User: What is the target, and where does the binder sit on it?

Expert: It is a DUF5018 domain-containing protein from Bacteroidales. The site combines a hydrophobic helical stretch near its N-terminus with charged and nonpolar residues on nearby strands and loops. All structures and changes in binding here come from computation, not measurement.

User: These are the sequences, with a 73-residue minibinder as our working design.

Target: MKRIKLSDTKWLMLLLMCMPLIASCSKEDLPAYEEAEITKVGAYHRFYSGDKDALTGENIVAEKELDRTNDIDSDNGIATAVFTIPAAGGKFTEAERAKVSLNNLVVYVNISTAARVTPLDGSPKFGVPADWTQEHKYSVMAADGTKKIWTIKVSLNK

Starting binder: QLRLVLINLYRGNYDQDEFLERVEKFDLSEKDKKELEILADAYYYIRVNQHVPYSKKQIRKIMRRLYKKYLKQ

Here is the predicted structure of the unmutated complex.
């Protein structure tokens, strides 16, 4: 569950709707998996929808996921993604579609079960807007402590 | 109010840095700021579908304390 929509009125309901957050947190013993892999590289364009939240008055954020082709070279630790901008529609207008660029893109990855990923050399965090006009490096650490260095390369078809 | 800032984090209207910028505008103790940082970090890991490096007990304790202190008001 990547994004949760809220109806208004009860802030206590906000806390209860954090049940997925609580269910996802664990200190319990995990198997000592050795895999330190990136298995997916995805991206979306994050933008203001043009609407305001009736409760907070803040601009409402929208996200448009890009179509992708991944080439995962596990032997060399190179994850390559070619993104394609989907057609405009709804809040993702033609004007907004024209703004999609590598210099302000949200990239995310799937990694091996129980692994952790850490940016290297000033590389951006996943899941926030960042500049992806250059390749970036990451350390993926398996549950057993095994580390693997990954290079992520992205490009954008218009 | 702080409740509304938390709603925007939950909805994904704020990324982690935007949330923390808004939190700085409140007169909060260092403990409160640290716990809010942990909460925002946990939401971040959920959103990026990665292992959350905080225990259920730790997160539950933070949520209950902040609820009593700020969200009941």
């Amino acid at each position: 569950m990547k994004r949760i929509k809220l109806s208004d009125t009860k802030w206590l309901m906000l806390l209860l709707m954090c049940m997925p957050l609580i269910a996802s947190c664990s200190k319990e013993d995990l198997p000592a998996y050795e895999e330190a892999e990136i298995t997916k590289v995805g991206a979306y364009h994050r933008f203001y929808s043009g609407d305001k939240d009736a409760l907070t008055g803040e601009n409402i954020v929208a996200e448009k996921e890009l179509d992708r082709t991944n080439d995962i070279d596990s032997d060399n630790g190179i994850a390559t993604a070619v993104f394609t901008i989907p057609a405009a529609g709804g809040k993702f207008t033609e004007a907004e579609r024209a703004k999609v660029s590598l210099n302000n893109l949200v990239v995310y990855v799937n990694i091996s079960t129980a692994a952790r990923v850490t940016p290297l050399d000033g590389s951006p965090k996943f899941g926030v807007p960042a500049d992806w006009t250059q390749e970036h490096k990451y350390s993926v650490m398996a549950a057993d402590g095994t580390k693997k260095i990954w290079t992520i390369k992205v490009s954008l078809n218009k | 109010q702080l409740r509304l800032v938390l709603i925007n984090l939950y909805r994904g209207n704020y990324d982690q840095d935007e949330f923390l910028e808004r939190v700085e505008k409140f007169d909060l103790s260092e403990k409160d700021k640290k716990e809010l940082e942990i909460l925002a970090d946990a939401y971040y890991y959920i959103r990026v579908n990665q292992h959350v490096p905080y225990s259920k007990k730790q997160i539950r304790k933070i949520m209950r304390r902040l609820y009593k202190k700020y969200l009941k008001q």

What does Glu18→Arg in the binder's second helix do?

Expert: It is expected to reduce affinity. Glu18 forms a salt bridge with target Arg46, and the mutant has no reliable predicted placement. Putting one positive charge opposite another plausibly turns attraction into repulsion.

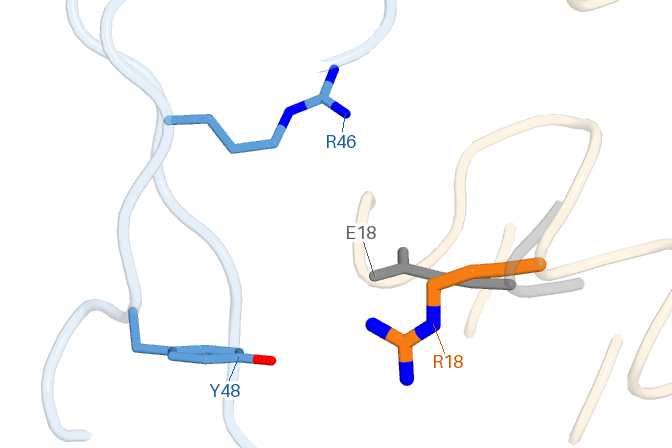
Binder Glu18→Arg near target Arg46 and Tyr48, with the old side chain gray, the new one orange and target residues blue. Each close-up shows one of several predicted models, with close polar atoms joined by dashes; the text counts only contacts that most of the models share.

User: What about Arg11→His, in the first helix?

Expert: Predicted affinity falls. Arg11 makes a salt bridge with target Asp53 and a backbone hydrogen bond to target Arg3. Histidine is shorter and mostly uncharged, so it may not replace that pairing in this setting, though the modelled complex is too uncertain to tell.

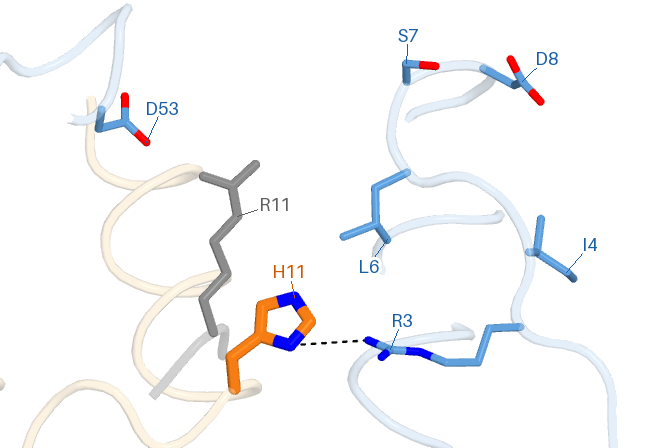
Arg11→His with target residues including Arg3, Ile4 and Asp53.

User: And Leu71→Trp, in the fourth helix?

Expert: That is predicted to be neutral. Leu71 has no consistent partner, whereas tryptophan reaches target Met17. Binder Asn8 also gains a hydrogen bond to target Thr56, while binder Asn13 loses touch with target Val61. Extra contact need not bring a net gain.

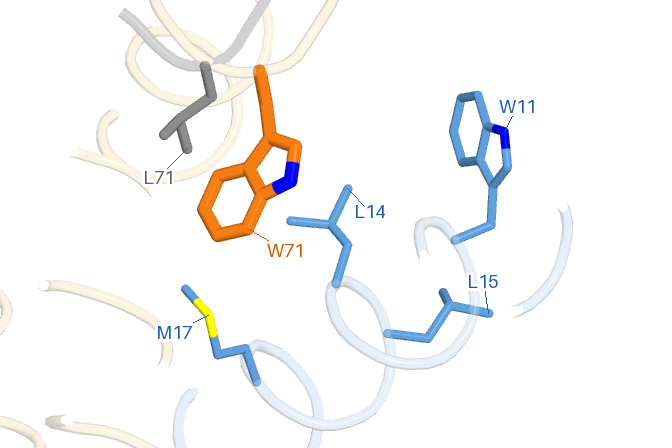
Leu71→Trp with target Trp11, Leu14, Leu15 and Met17.

User: How does Arg11→Leu fare?

Expert: It comes out behind in the prediction, with no dependable docking arrangement. Leucine can neither pair with the charge of target Asp53 nor hydrogen-bond through its side chain, which probably makes it a poor fit here.

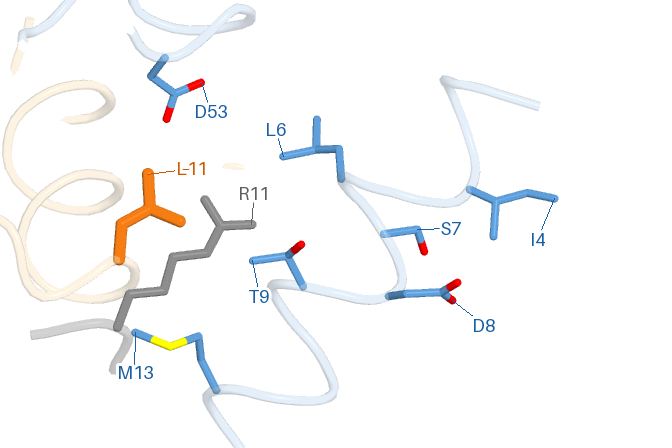
Arg11→Leu with target residues including Ile4, Met13 and Asp53.

User: What happens with Ser55→Asn, in the loop before the fourth helix?

Expert: Predicted affinity is essentially unchanged. Serine only grazes target Cys25, and asparagine, also small and polar, makes no lasting contact.

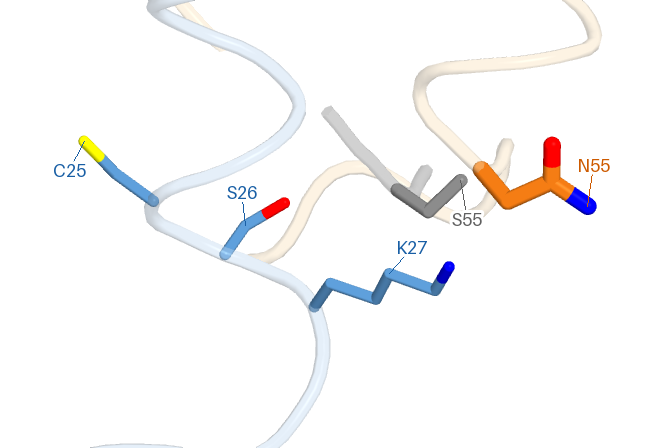
Ser55→Asn with target Cys25, Ser26 and Lys27.

User: And Val52→Lys, in the same loop?

Expert: This mutant is expected to be a weaker binder. Val52 rests against target Ser24 and Cys25, and with lysine the binder's position becomes uncertain. A long, charged side chain probably suits that largely nonpolar contact less than compact valine does.

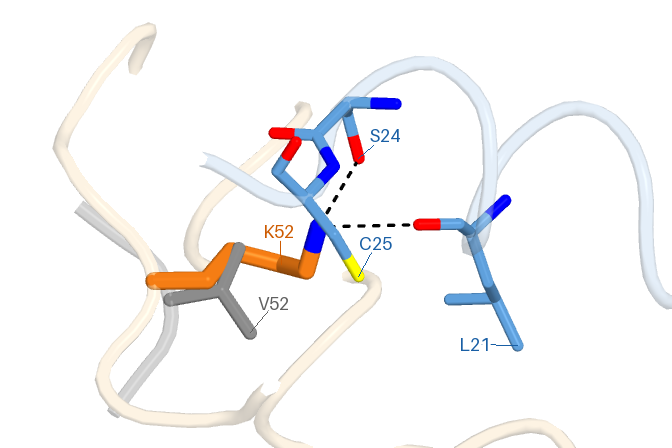
Val52→Lys with target Leu21, Ser24 and Cys25.

User: What does Ser55→Ile do?

Expert: It is predicted to be deleterious, and no trustworthy complex emerges. Losing serine's faint contact with target Cys25 hardly explains that, since asparagine loses it too. A branched, hydrophobic residue may instead disturb the binder's loop.

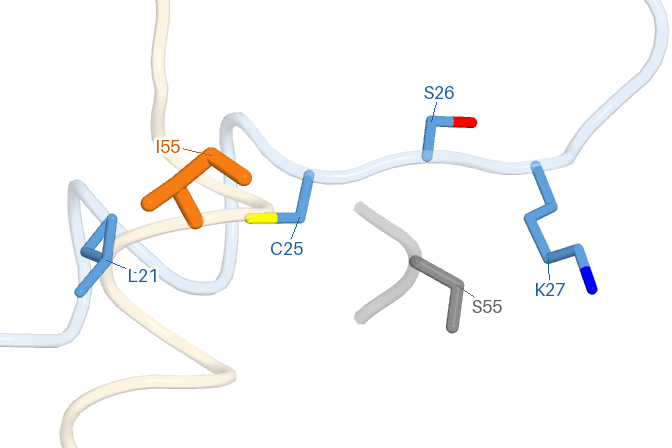
Ser55→Ile, laid onto the earlier design's pose, with target Leu21, Cys25, Ser26 and Lys27.

User: And Ser55→Asp?

Expert: The prediction comes out about level. Aspartate finds no stable partner. Binder His51 picks up target Leu30, while binder Gly12 loses its backbone hydrogen bond to target Arg46 and binder Ile59 leaves target Leu21. Like serine and asparagine, aspartate often suits the start of a helix, which may be why it is tolerated.

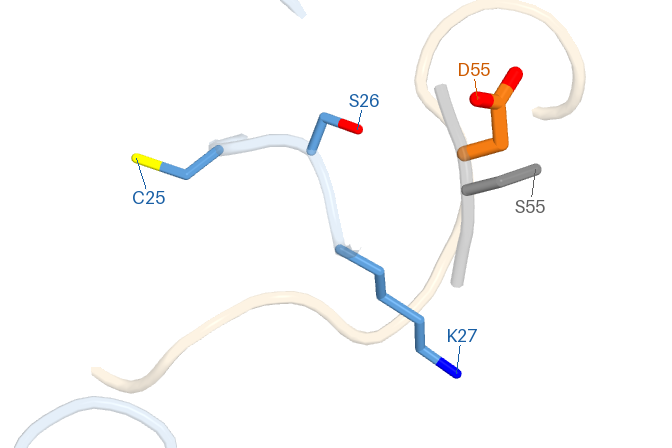
Ser55→Asp with target Cys25, Ser26 and Lys27.

User: What about Arg22→Lys, in the second helix?

Expert: It is expected to leave affinity much as it is. Lysine keeps the charge but not arginine's salt bridge to target Glu58. A new bridge between binder Asp17 and target Lys125 may compensate.

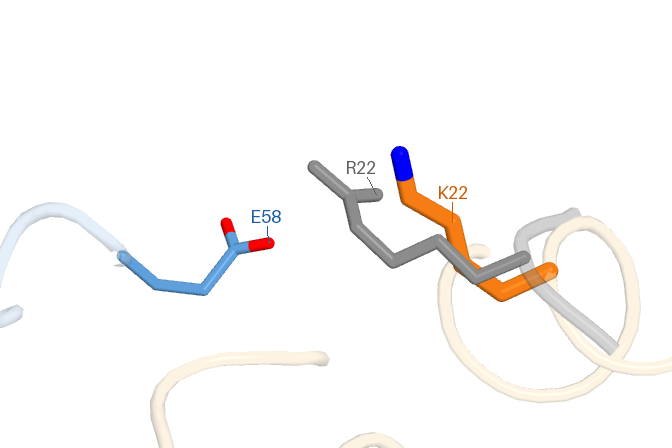
Arg22→Lys with target Glu58.

User: How about Asp15→Leu, in the loop between the first two helices?

Expert: Predicted affinity rises sharply, and this becomes the working design. Aspartate lies against target Val128, while leucine nestles against target Arg46 and Pro129. Proline's ring and arginine's hydrocarbon stem offer nonpolar surface, which leucine can probably cover without the cost of stripping water from a charge. The gain comes despite losing the salt bridge from binder Glu18 to target Arg46 and the packing of binder Asn13 against target Val61.

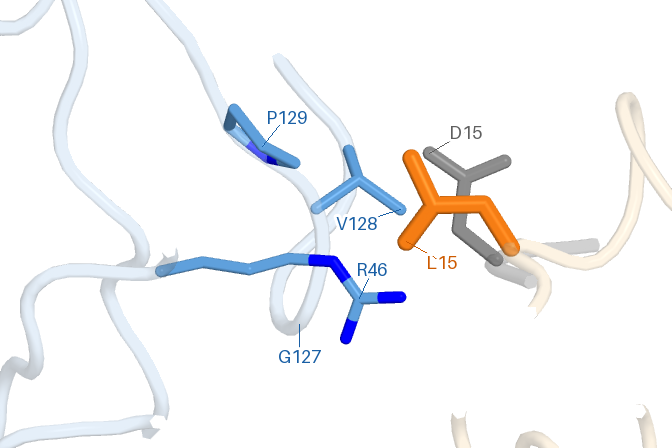
Asp15→Leu with target Arg46, Gly127, Val128 and Pro129.

User: With Leu15 in place, what does Gln73→Leu at the binder's C-terminus do?

Expert: It is predicted to be neutral. Glutamine has no regular partner, and leucine leans on target Lys10. Binder Asn13 and Gln50 also meet target Ile60 and Ile111, respectively, and binder Arg47 hydrogen-bonds to the backbone of target Gly127. The contacts don't explain why this brings no benefit.

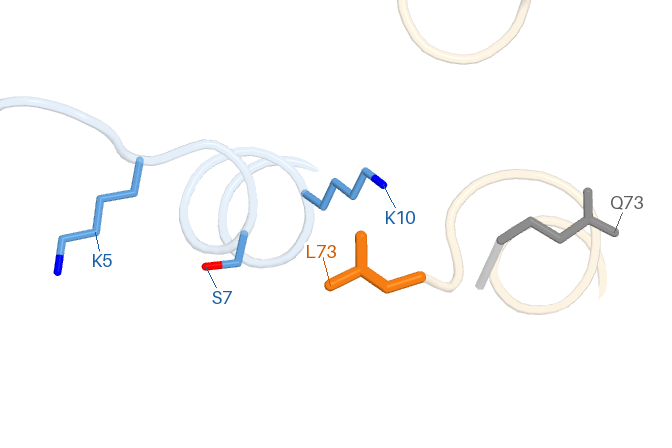
Gln73→Leu with target Lys5, Ser7 and Lys10.

User: And Ser55→Met?

Expert: It is expected to reduce affinity greatly. Serine's light touch on target Cys25 disappears, methionine finds no partner, and the binder shifts position, with its Asn13 regaining target Val61. Taken with the isoleucine mutant, this suggests the loop prefers a small polar residue for its own shape.

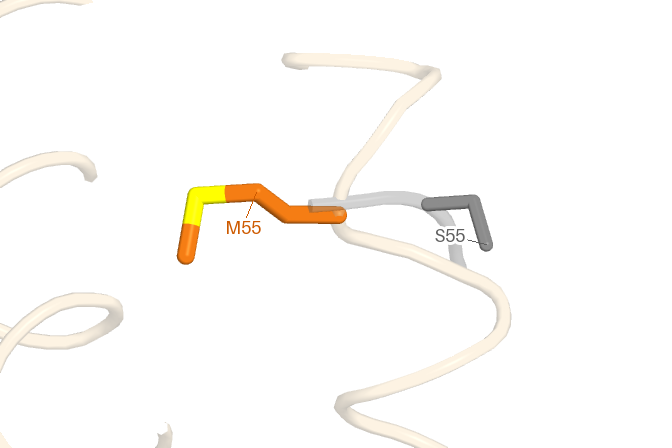
Ser55→Met, with the old binder laid onto the new pose and no target residue close enough to draw.

User: What happens with Glu18→Ser?

Expert: This mutant comes out far behind in the prediction and cannot be placed reliably. Glu18 now only brushes target Arg46, so direct contact doesn't account for so large a loss. Its negative charge may still matter near that arginine, or serine may weaken the helix.

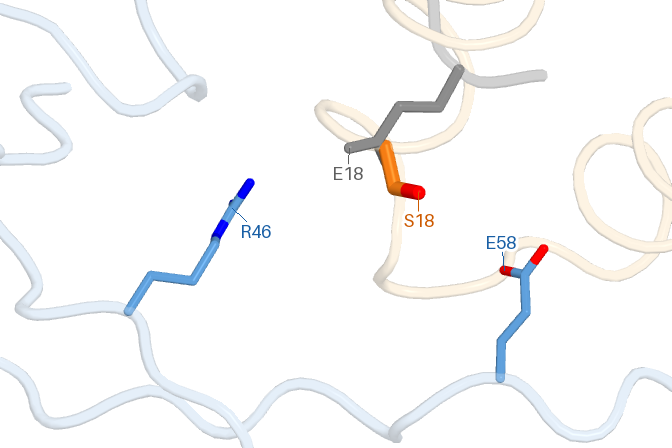
Glu18→Ser with target Arg46 and Glu58.

User: What about Tyr14→Ile, next to Leu15?

Expert: It is expected to enhance affinity, so it joins Leu15 in the working design. Tyrosine lies against target Glu58 and hydrogen-bonds to it, whereas isoleucine only skims target Arg46 and Glu58. Binder Ile7 now meets target Leu55 and Thr56, and binder Asn8 hydrogen-bonds to that threonine. Binder Asn13 loses its backbone bond to target Arg46, and binder Leu15 leaves target Pro129. The smaller side chain may let the first helix settle closer.

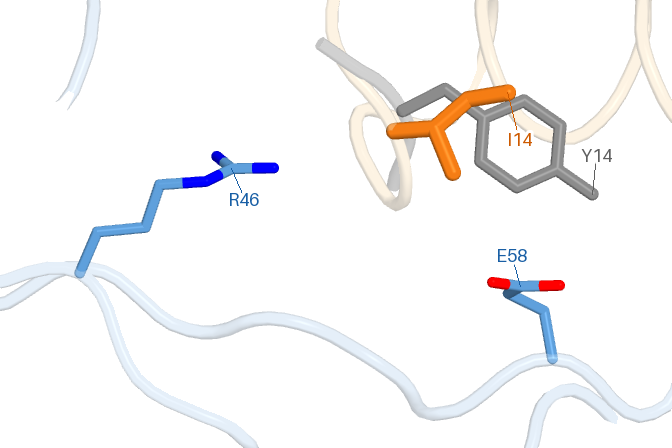
Tyr14→Ile with target Arg46 and Glu58.

User: And Leu6→Val, in the first helix?

Expert: Predicted affinity stays about the same. Leucine is at the edge of contact with target Met17 and the shorter valine makes no persistent contact, so little seems to be at stake.

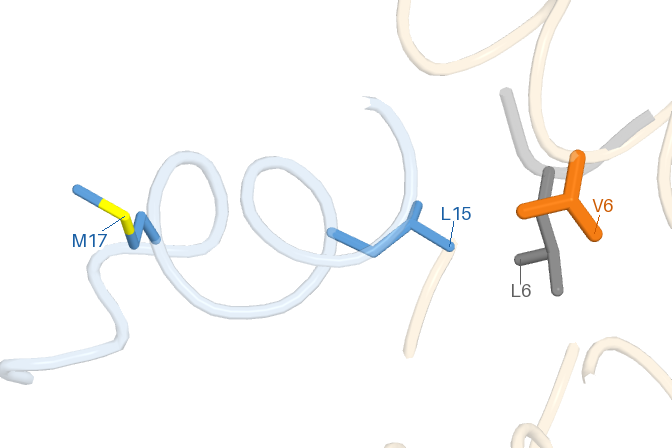
Leu6→Val with target Leu15 and Met17.

User: What does Arg11→His do alongside Ile14 and Leu15?

Expert: Here it is expected to give a stronger binder, and it is carried forward. Arginine's contact is with target Asp53, including the salt bridge. Histidine hydrogen-bonds to target Asp53, Arg3 and the backbone of Ile4, and sits against the latter two. Binder Tyr10 gains contact with target Met1 and Lys2, while binder Asn13 leaves target Glu58.

The same change is predicted to be deleterious in the starting design. The altered loop may position the ring to use its hydrogen-bonding groups, though no mutant separates the roles of Ile14 and Leu15 in this reversal.

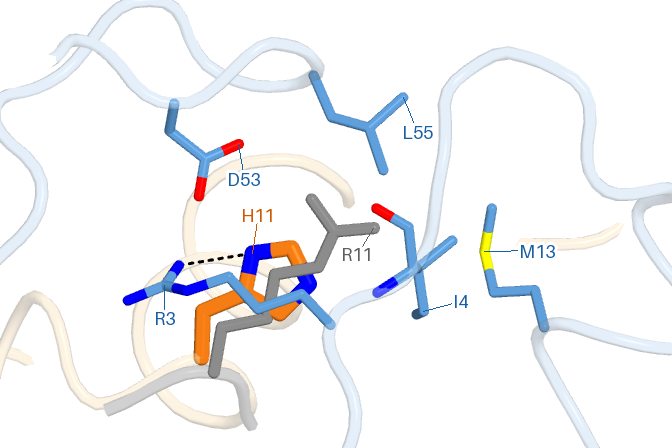
Arg11→His with target Arg3, Ile4, Met13, Asp53 and Leu55.

User: Which design is best overall?

Expert: The one with Arg11→His + Tyr14→Ile + Asp15→Leu. It comes out far ahead of the start in the prediction, with a confidently modelled interface.

Its sequence: QLRLVLINLYHGNILQDEFLERVEKFDLSEKDKKELEILADAYYYIRVNQHVPYSKKQIRKIMRRLYKKYLKQ

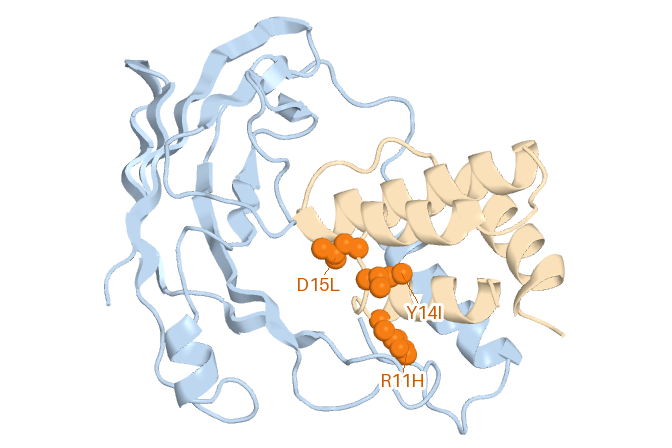
The final complex, with the target pale blue, the binder pale orange and side chains that differ from the start as orange spheres.

User: What does this target want from a binder?

Expert: The predictions favor leucine at binder position 15, against target Arg46 and Val128, and isoleucine over tyrosine at 14. With those present, they favor histidine at 11, hydrogen-bonding to target Arg3 and Asp53.

In the final model, binder Tyr10, Tyr43, Ile46, Ile59 and Met63 cover the target's hydrophobic helical stretch, and binder Tyr44 meets target Phe126. Binder Asp17, Arg22 and Arg47 form salt bridges with target Lys125, Glu58 and Glu63, respectively. Of these positions only 22 is varied, and it tolerates lysine.

The predictions also favor keeping glutamate at binder position 18, valine at 52 and a small polar residue at 55. They argue against arginine or serine at 18, leucine at 11, lysine at 52, and isoleucine or methionine at 55. Larger or more hydrophobic residues at 71 and 73 add contact without a predicted gain.